# Editing a minibinder against a Parabacteroides HEPN domain-containing protein

The surface covered by this 77-residue minibinder, on a HEPN domain-containing protein from Parabacteroides, was mostly helical. It mixed aromatic and aliphatic side chains with polar groups and several arginines.

Target sequence: MIDDELRFNIVNYRLFSARNSLGEVLSLSRDQYFNAAISRMYYACFHAASALLINAGIEARTHTGVRQMLGKDFVQTGILSRDMSKFYTNLYSKRQSSDYDDFFDYTSEDIDELYPQAVAFIDAIEKIIKG

Starting binder: SLAEQDRRYLALLDRVVEEVRRRLPDAGIADEFLEAIVDNVISQHAGLVGREPDDSNEALFRRLAREAERRVRELLR

Predicted complex (target, then binder):
Amino acid sequence: MIDDELRFNIVNYRLFSARNSLGEVLSLSRDQYFNAAISRMYYACFHAASALLINAGIEARTHTGVRQMLGKDFVQTGILSRDMSKFYTNLYSKRQSSDYDDFFDYTSEDIDELYPQAVAFIDAIEKIIKG
Amino acid sequence: SLAEQDRRYLALLDRVVEEVRRRLPDAGIADEFLEAIVDNVISQHAGLVGREPDDSNEALFRRLAREAERRVRELLR
């Protein structure tokens, strides 16, 4: 069982990881590594979603598990908007491996479109955790 | 498959955590916190090759373990 002090420290580390990863998206996009920037953007949002679940005492150790519990406990309950759920699910799909033969070369325009949504997603999660 | 990707991801995560524990047996860090650090390290390398991390790649594993160990040492100093 995680006590409150440990939970607080892990949540803050995950939020720090989210913000740090978000900053790396811009660096990767600037260097024209757009597929890597998409992956890093996904992981920024994944770290924030993980922080939200940990803050609520919800166990999820896999990427699929985090997406499922986020939908169940925060989107279906109305704590997170359906638009943010659609954004996260879309980003999760864009990060998908080659097992689905769904390769796509991303562009700077893709980053420009998605990045503000990633910022908004992480901002919303921080407000829920800290509010 | 998504299930296979999750299993591979968890295997890599657990393997790196175990290696960091082997390298730093006396580190005063909770398992859950170490897992968060390792998860962050894995996430920072996943996009560089356009694929999820794979625990079958020994060179990648060694890089992840070194980086995770370094971050734990920085955290604890």

The binder's first helix lay against target Arg61 to Thr64, Tyr92 and Gln96. Its second ran across target Ile10, Tyr13, Arg14 and Ser17 toward Tyr43 and His47. All structures and effects on binding were computed rather than measured, each outcome reflecting a model's assessment of the predicted interface. Every design was made from the best design so far and compared with it.

## G50E

G50E was predicted to leave binding about the same. Binder Gly50, in the second helix, had no steady partner. Glutamate reached target Asp99 and Tyr100, but proximity to another acid may have offset the added packing. The edit was not kept.

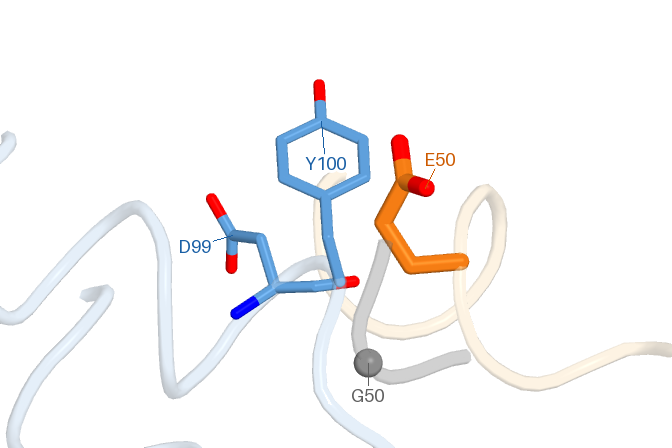
G50E beside target Asp99 and Tyr100, with the old side chain in gray, the new one in orange and target residues in blue. The close-ups each come from a single predicted structure, whose polar contacts are dashed; the discussion ignores those that don't recur across predictions.

## R51K

The predicted effect of R51K was neutral, so the starting design stayed. Neither arginine nor lysine at this second-helix position held a steady contact with the target, and the positive charge was preserved.

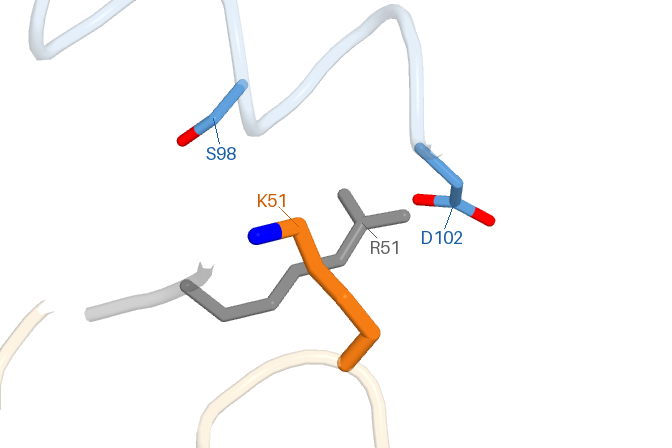
R51K with target Ser98 and Asp102.

## D6E

D6E was expected to reduce affinity and was dropped. In the binder's first helix, both acids hydrogen-bonded to target Thr62 and Thr64. Elsewhere, packing against target Tyr92, Arg14 and Ser17 decreased, although binder Asn40 gained target His47. The longer side chain may have shifted how the binder sat.

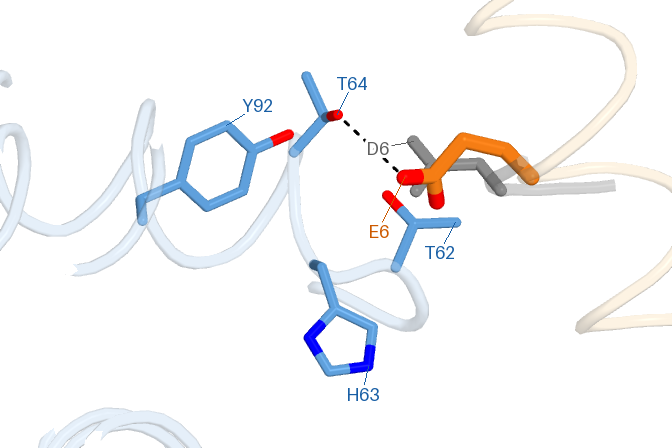
D6E with target Thr62, His63, Thr64 and Tyr92.

## D39S

D39S was predicted to boost binding and gave the best design so far. On the second helix, serine replaced aspartate's salt bridge and packing with a hydrogen bond to the same partner, target Arg14. Binder Asp6 gained a hydrogen bond to the backbone of target His63 and packing on Thr64, while binder Tyr9 met target Thr62. Better seating of the first helix perhaps outweighed the lost charge pair.

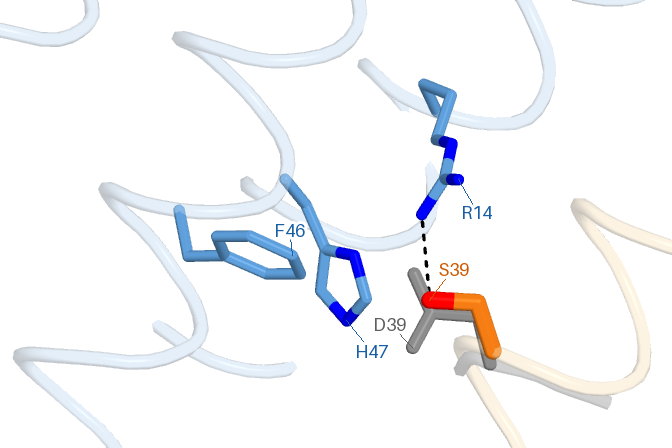
D39S with target Arg14, Phe46 and His47.

## D6I and G50L

Together, D6I and G50L were predicted to diminish binding sharply. Binder Asp6 had hydrogen-bonded to target His63 and Thr64, whereas binder Gly50 only grazed target Ser39. The variant could not be placed reliably. Isoleucine's side chain cannot form hydrogen bonds, a plausible cause, but neither edit was tested alone.

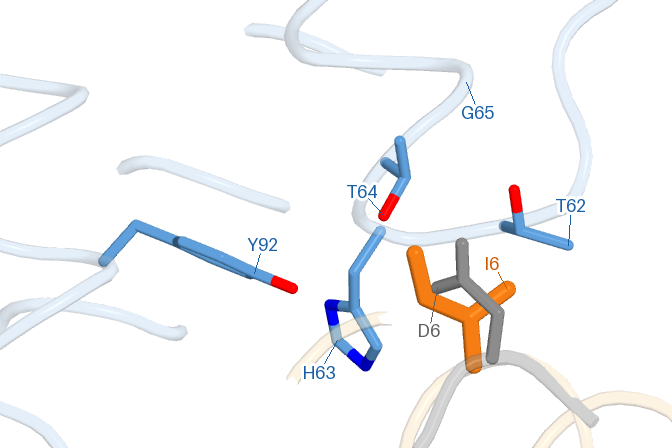
D6I laid onto the earlier pose, with target Thr62, His63 and Thr64.

## S43I and G47P

The design carrying S43I and G47P was predicted to bind far worse. Binder Ile43 packed against target Tyr43, Phe46 and His47 but gave up serine's hydrogen bond to His47. Binder Pro47, like the glycine, hardly reached the target. The lost bond, proline's tendency to disrupt a helix, or both could have been responsible.

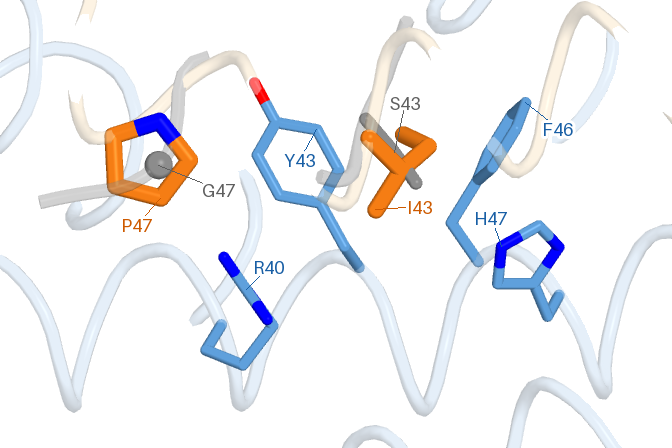
S43I and G47P with target Arg40, Tyr43, Phe46 and His47.

## D6Y and A46Y

Pairing D6Y with A46Y had a strongly negative predicted effect. Binder Asp6 had fitted against target Thr62 to Thr64, and binder Ala46 against target Tyr43. With tyrosines at both sites, no dependable arrangement emerged. Either ring may have been too large for its space.

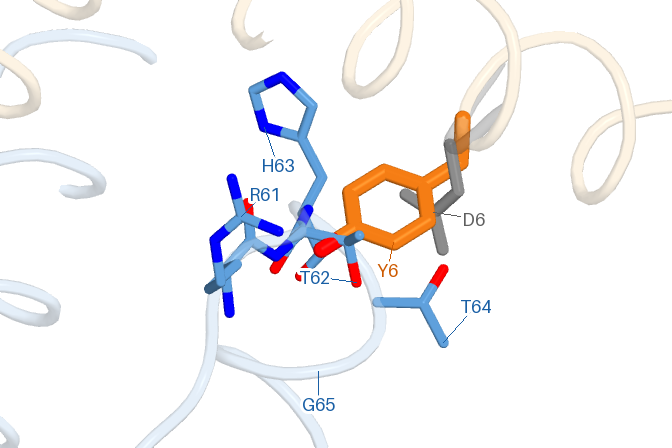
D6Y laid onto the earlier pose, with target Arg61 to Gly65.

## Q44H

Q44H made little difference to predicted affinity and was set aside. Binder Gln44, in the second helix, shared a backbone hydrogen bond with target Arg40; histidine only brushed target Glu24 and Arg40. Binder Ser43 also lost its bond to target His47, suggesting that neither bond was essential.

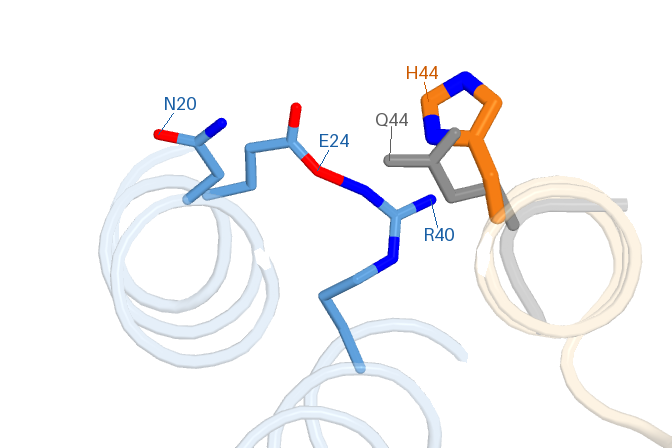
Q44H with target Asn20, Glu24 and Arg40.

## S39Y

S39Y was expected to reduce affinity greatly. Tyrosine exchanged serine's hydrogen bond for packing on target Arg14 and Phe46, and binder Gln44 lost its backbone bond with target Arg40. These contacts did not readily explain so large a decline.

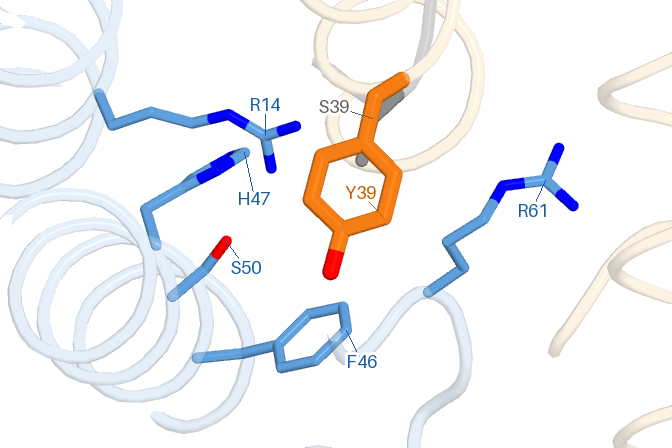
S39Y with target Arg14, Phe46 and His47.

## S39W and G50E

With S39W and G50E, the design was predicted to bind better, and both edits were carried forward. Binder Trp39 gave up serine's hydrogen bond but spanned target Arg14, Phe46 and His63. Binder Glu50 met target Asp99, and binder Gln5 gained a hydrogen bond to target Tyr100, while some contact with target Thr62 and Arg40 disappeared.

Tryptophan's broad ring reached target His63, which tyrosine had not, so it may have fitted the site better. G50E alone had been neutral, but in a different background, leaving the credit uncertain.

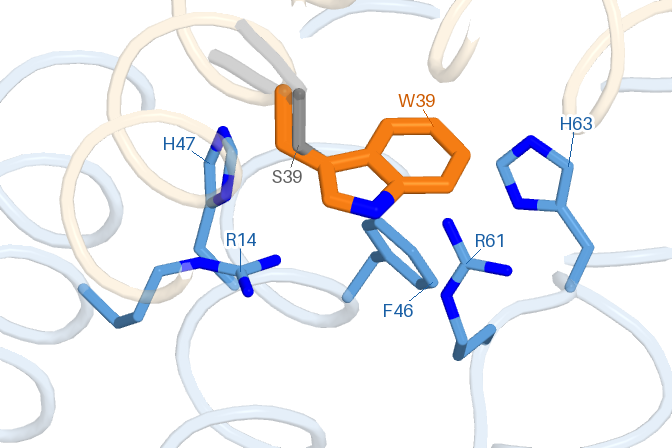
S39W with target Arg14, Phe46 and His63.

## N40Y

N40Y was expected to enhance affinity, and this became the best design so far. Binder Asn40, in the second helix, had hydrogen-bonded to target Tyr13 and Ser17. Tyrosine still packed on both, extended to target Phe16 and Asn20, and hydrogen-bonded to Asn20. A ring with a polar tip seemed to suit this partly aromatic, partly polar patch.

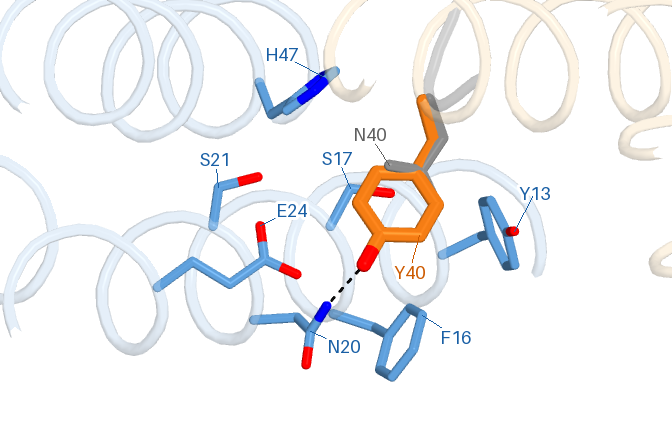
N40Y with target Tyr13, Phe16, Ser17 and Asn20.

## A30V

A30V was predicted to diminish binding severely. Binder Ala30 sat in a loop against target Leu6, and the valine variant had no reliable placement. Its branched side chain may have crowded that contact or altered the loop.

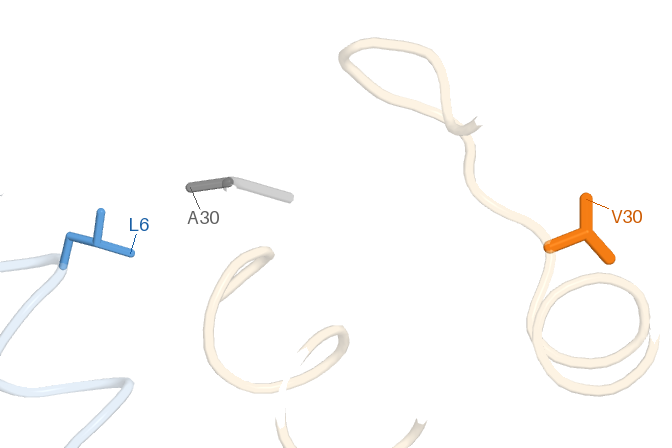
A30V laid onto the earlier pose, with target Leu6.

## F33L and A36L

The predicted effect of F33L with A36L was strongly negative. On the second helix, binder Phe33 had covered target Asn9, Ile10 and Tyr13, and binder Ala36 had touched target Arg14. The new complex was too uncertain to interpret. Loss of the flat ring, added bulk in place of alanine, or both may have spoiled the fit.

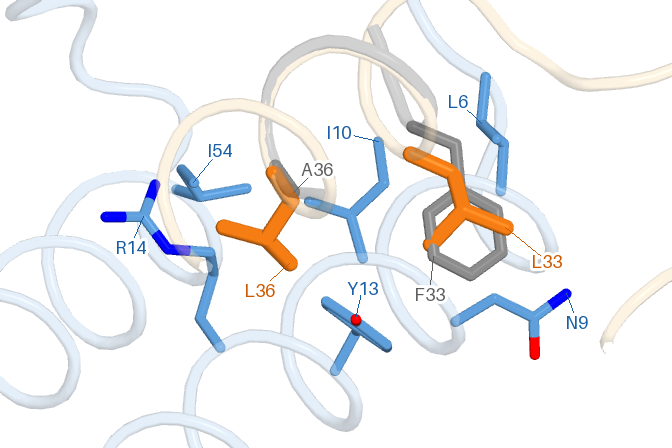
F33L and A36L laid onto the earlier pose, with target Asn9, Ile10, Tyr13 and Arg14.

## L10V and E35L

Combining L10V and E35L was expected to reduce affinity substantially. Both binder residues had engaged target Arg61, Leu10 by packing from the first helix and Glu35 by a salt bridge from the second. No trustworthy pose remained. Shortening one and removing the other's charge probably left that arginine poorly matched.

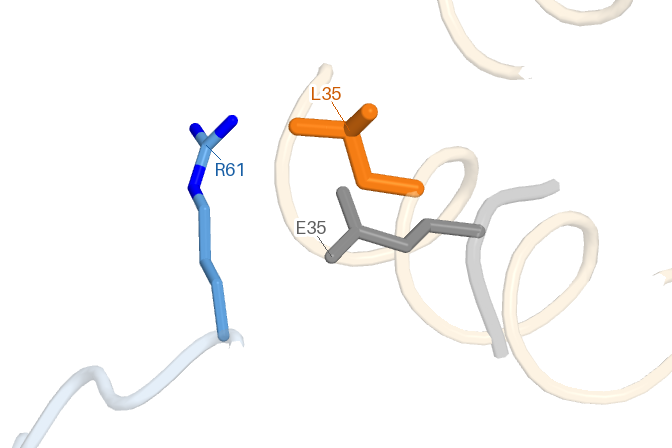
E35L with target Arg61.

## Y40F

The Y40F design was predicted to bind much worse. Phenylalanine kept the packing on target Tyr13 and Phe16 and had a backbone hydrogen bond with Ser17, but lost Asn20 entirely. Binder Glu50 also lost a salt bridge with target Arg95. Since only a hydroxyl was removed, tyrosine's polar tip appeared important.

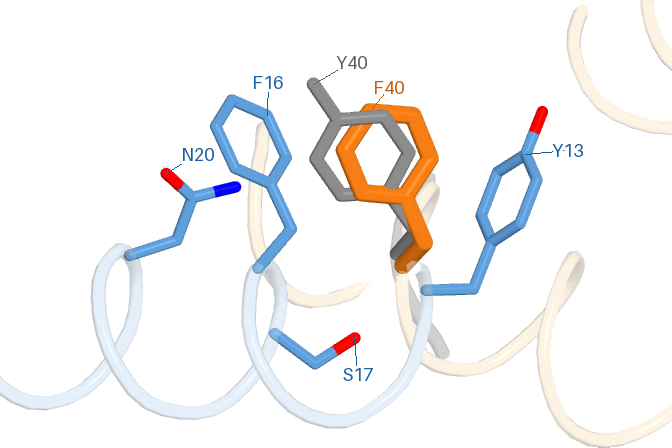
Y40F with target Tyr13, Phe16, Ser17 and Asn20.

## Q5M and E35I

Q5M plus E35I was predicted to diminish binding greatly. Binder Gln5, in the first helix, had hydrogen-bonded to target Arg95 and Tyr100, and binder Glu35 had paired with target Arg61. The variant's position was unresolved. Nonpolar replacements presumably forfeited these interactions, though their separate costs were unknown.

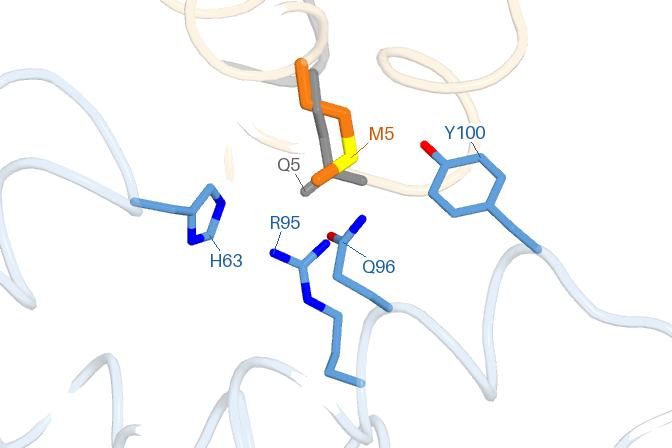
Q5M with target His63, Arg95, Gln96 and Tyr100.

## A46F

For A46F, the predicted effect was negative. Binder Ala46 had rested on target Tyr43, whereas phenylalanine merely skimmed target Ser39, Arg40 and Tyr43. Polar links to target Arg95 and the Thr64 backbone were also lost, suggesting that the larger group nudged the binder out of position.

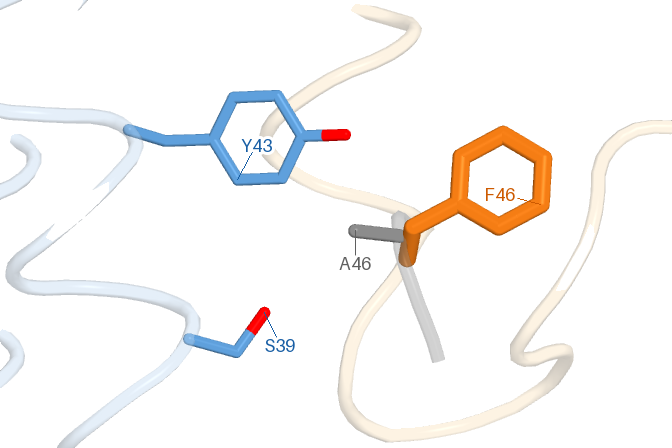
A46F with target Ser39 and Tyr43.

## L13R

L13R was expected to reduce affinity steeply. Binder Leu13, in the first helix, had scarcely contacted target Arg61; arginine put a like charge beside it. Repulsion may explain why binder Glu35 lost its salt bridge there. Binder Trp39 also lost target His63, and binder Gln5 its bond to target Tyr100.

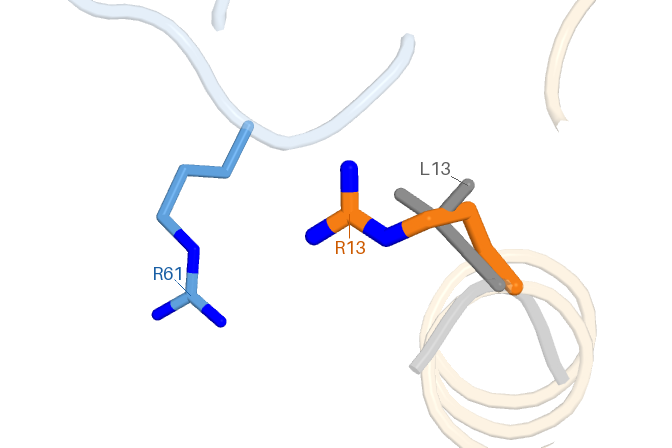
L13R with target Arg61.

## Q5R

Q5R gave a design predicted to bind far worse. Binder Gln5 had hydrogen-bonded to target Arg95 and Tyr100, and the variant found no convincing placement. A longer, positive side chain was probably ill-suited beside the target's arginine.

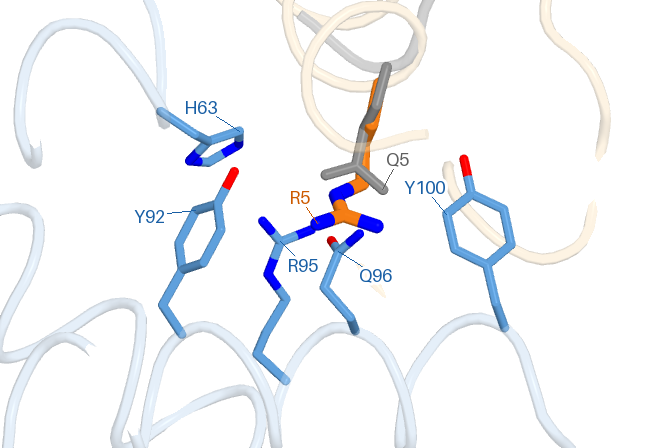
Q5R laid onto the earlier pose, with target Arg95, Gln96 and Tyr100.

## The final design

The overall best design carried D39W (by way of serine), N40Y and G50E. It was predicted to bind far better than the start, with a confidently modelled interface.

Final binder: SLAEQDRRYLALLDRVVEEVRRRLPDAGIADEFLEAIVWYVISQHAGLVEREPDDSNEALFRRLAREAERRVRELLR

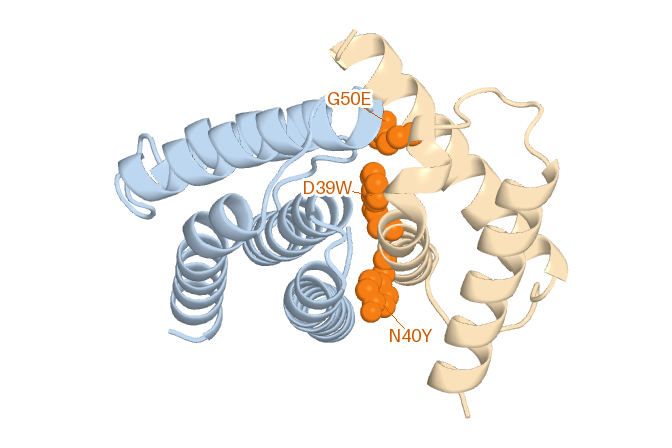
The final complex, with the target in pale blue, the binder in pale orange and side chains that differ from the start as orange spheres.

## What this target wanted from a binder

On the second helix, the predictions favored particular aromatics: binder Trp39 across target Arg14, Phe46 and His63, and binder Tyr40 along target Tyr13 and Phe16, with a hydrogen bond to Asn20. Tyrosine at binder position 39 and phenylalanine at 40 fared poorly.

Around these, they favored matched polar groups: a short acid at binder position 6 for target Thr62 to Thr64, glutamine at binder position 5 for target Arg95 and Tyr100, and acids at binder positions 14 and 35 for target Arg61. Binder Glu50 paired with target Arg95, while binder Leu10 and Phe33 supplied packing. Binder positions 10, 33 and 35 were edited only in pairs, and 14 never, so their individual importance was less certain.

The predictions also favored keeping alanine at binder positions 30 and 46, and possibly 36. They argued against adding bulk at those sites, making the polar anchors hydrophobic, or placing positive charge beside target Arg61 or Arg95.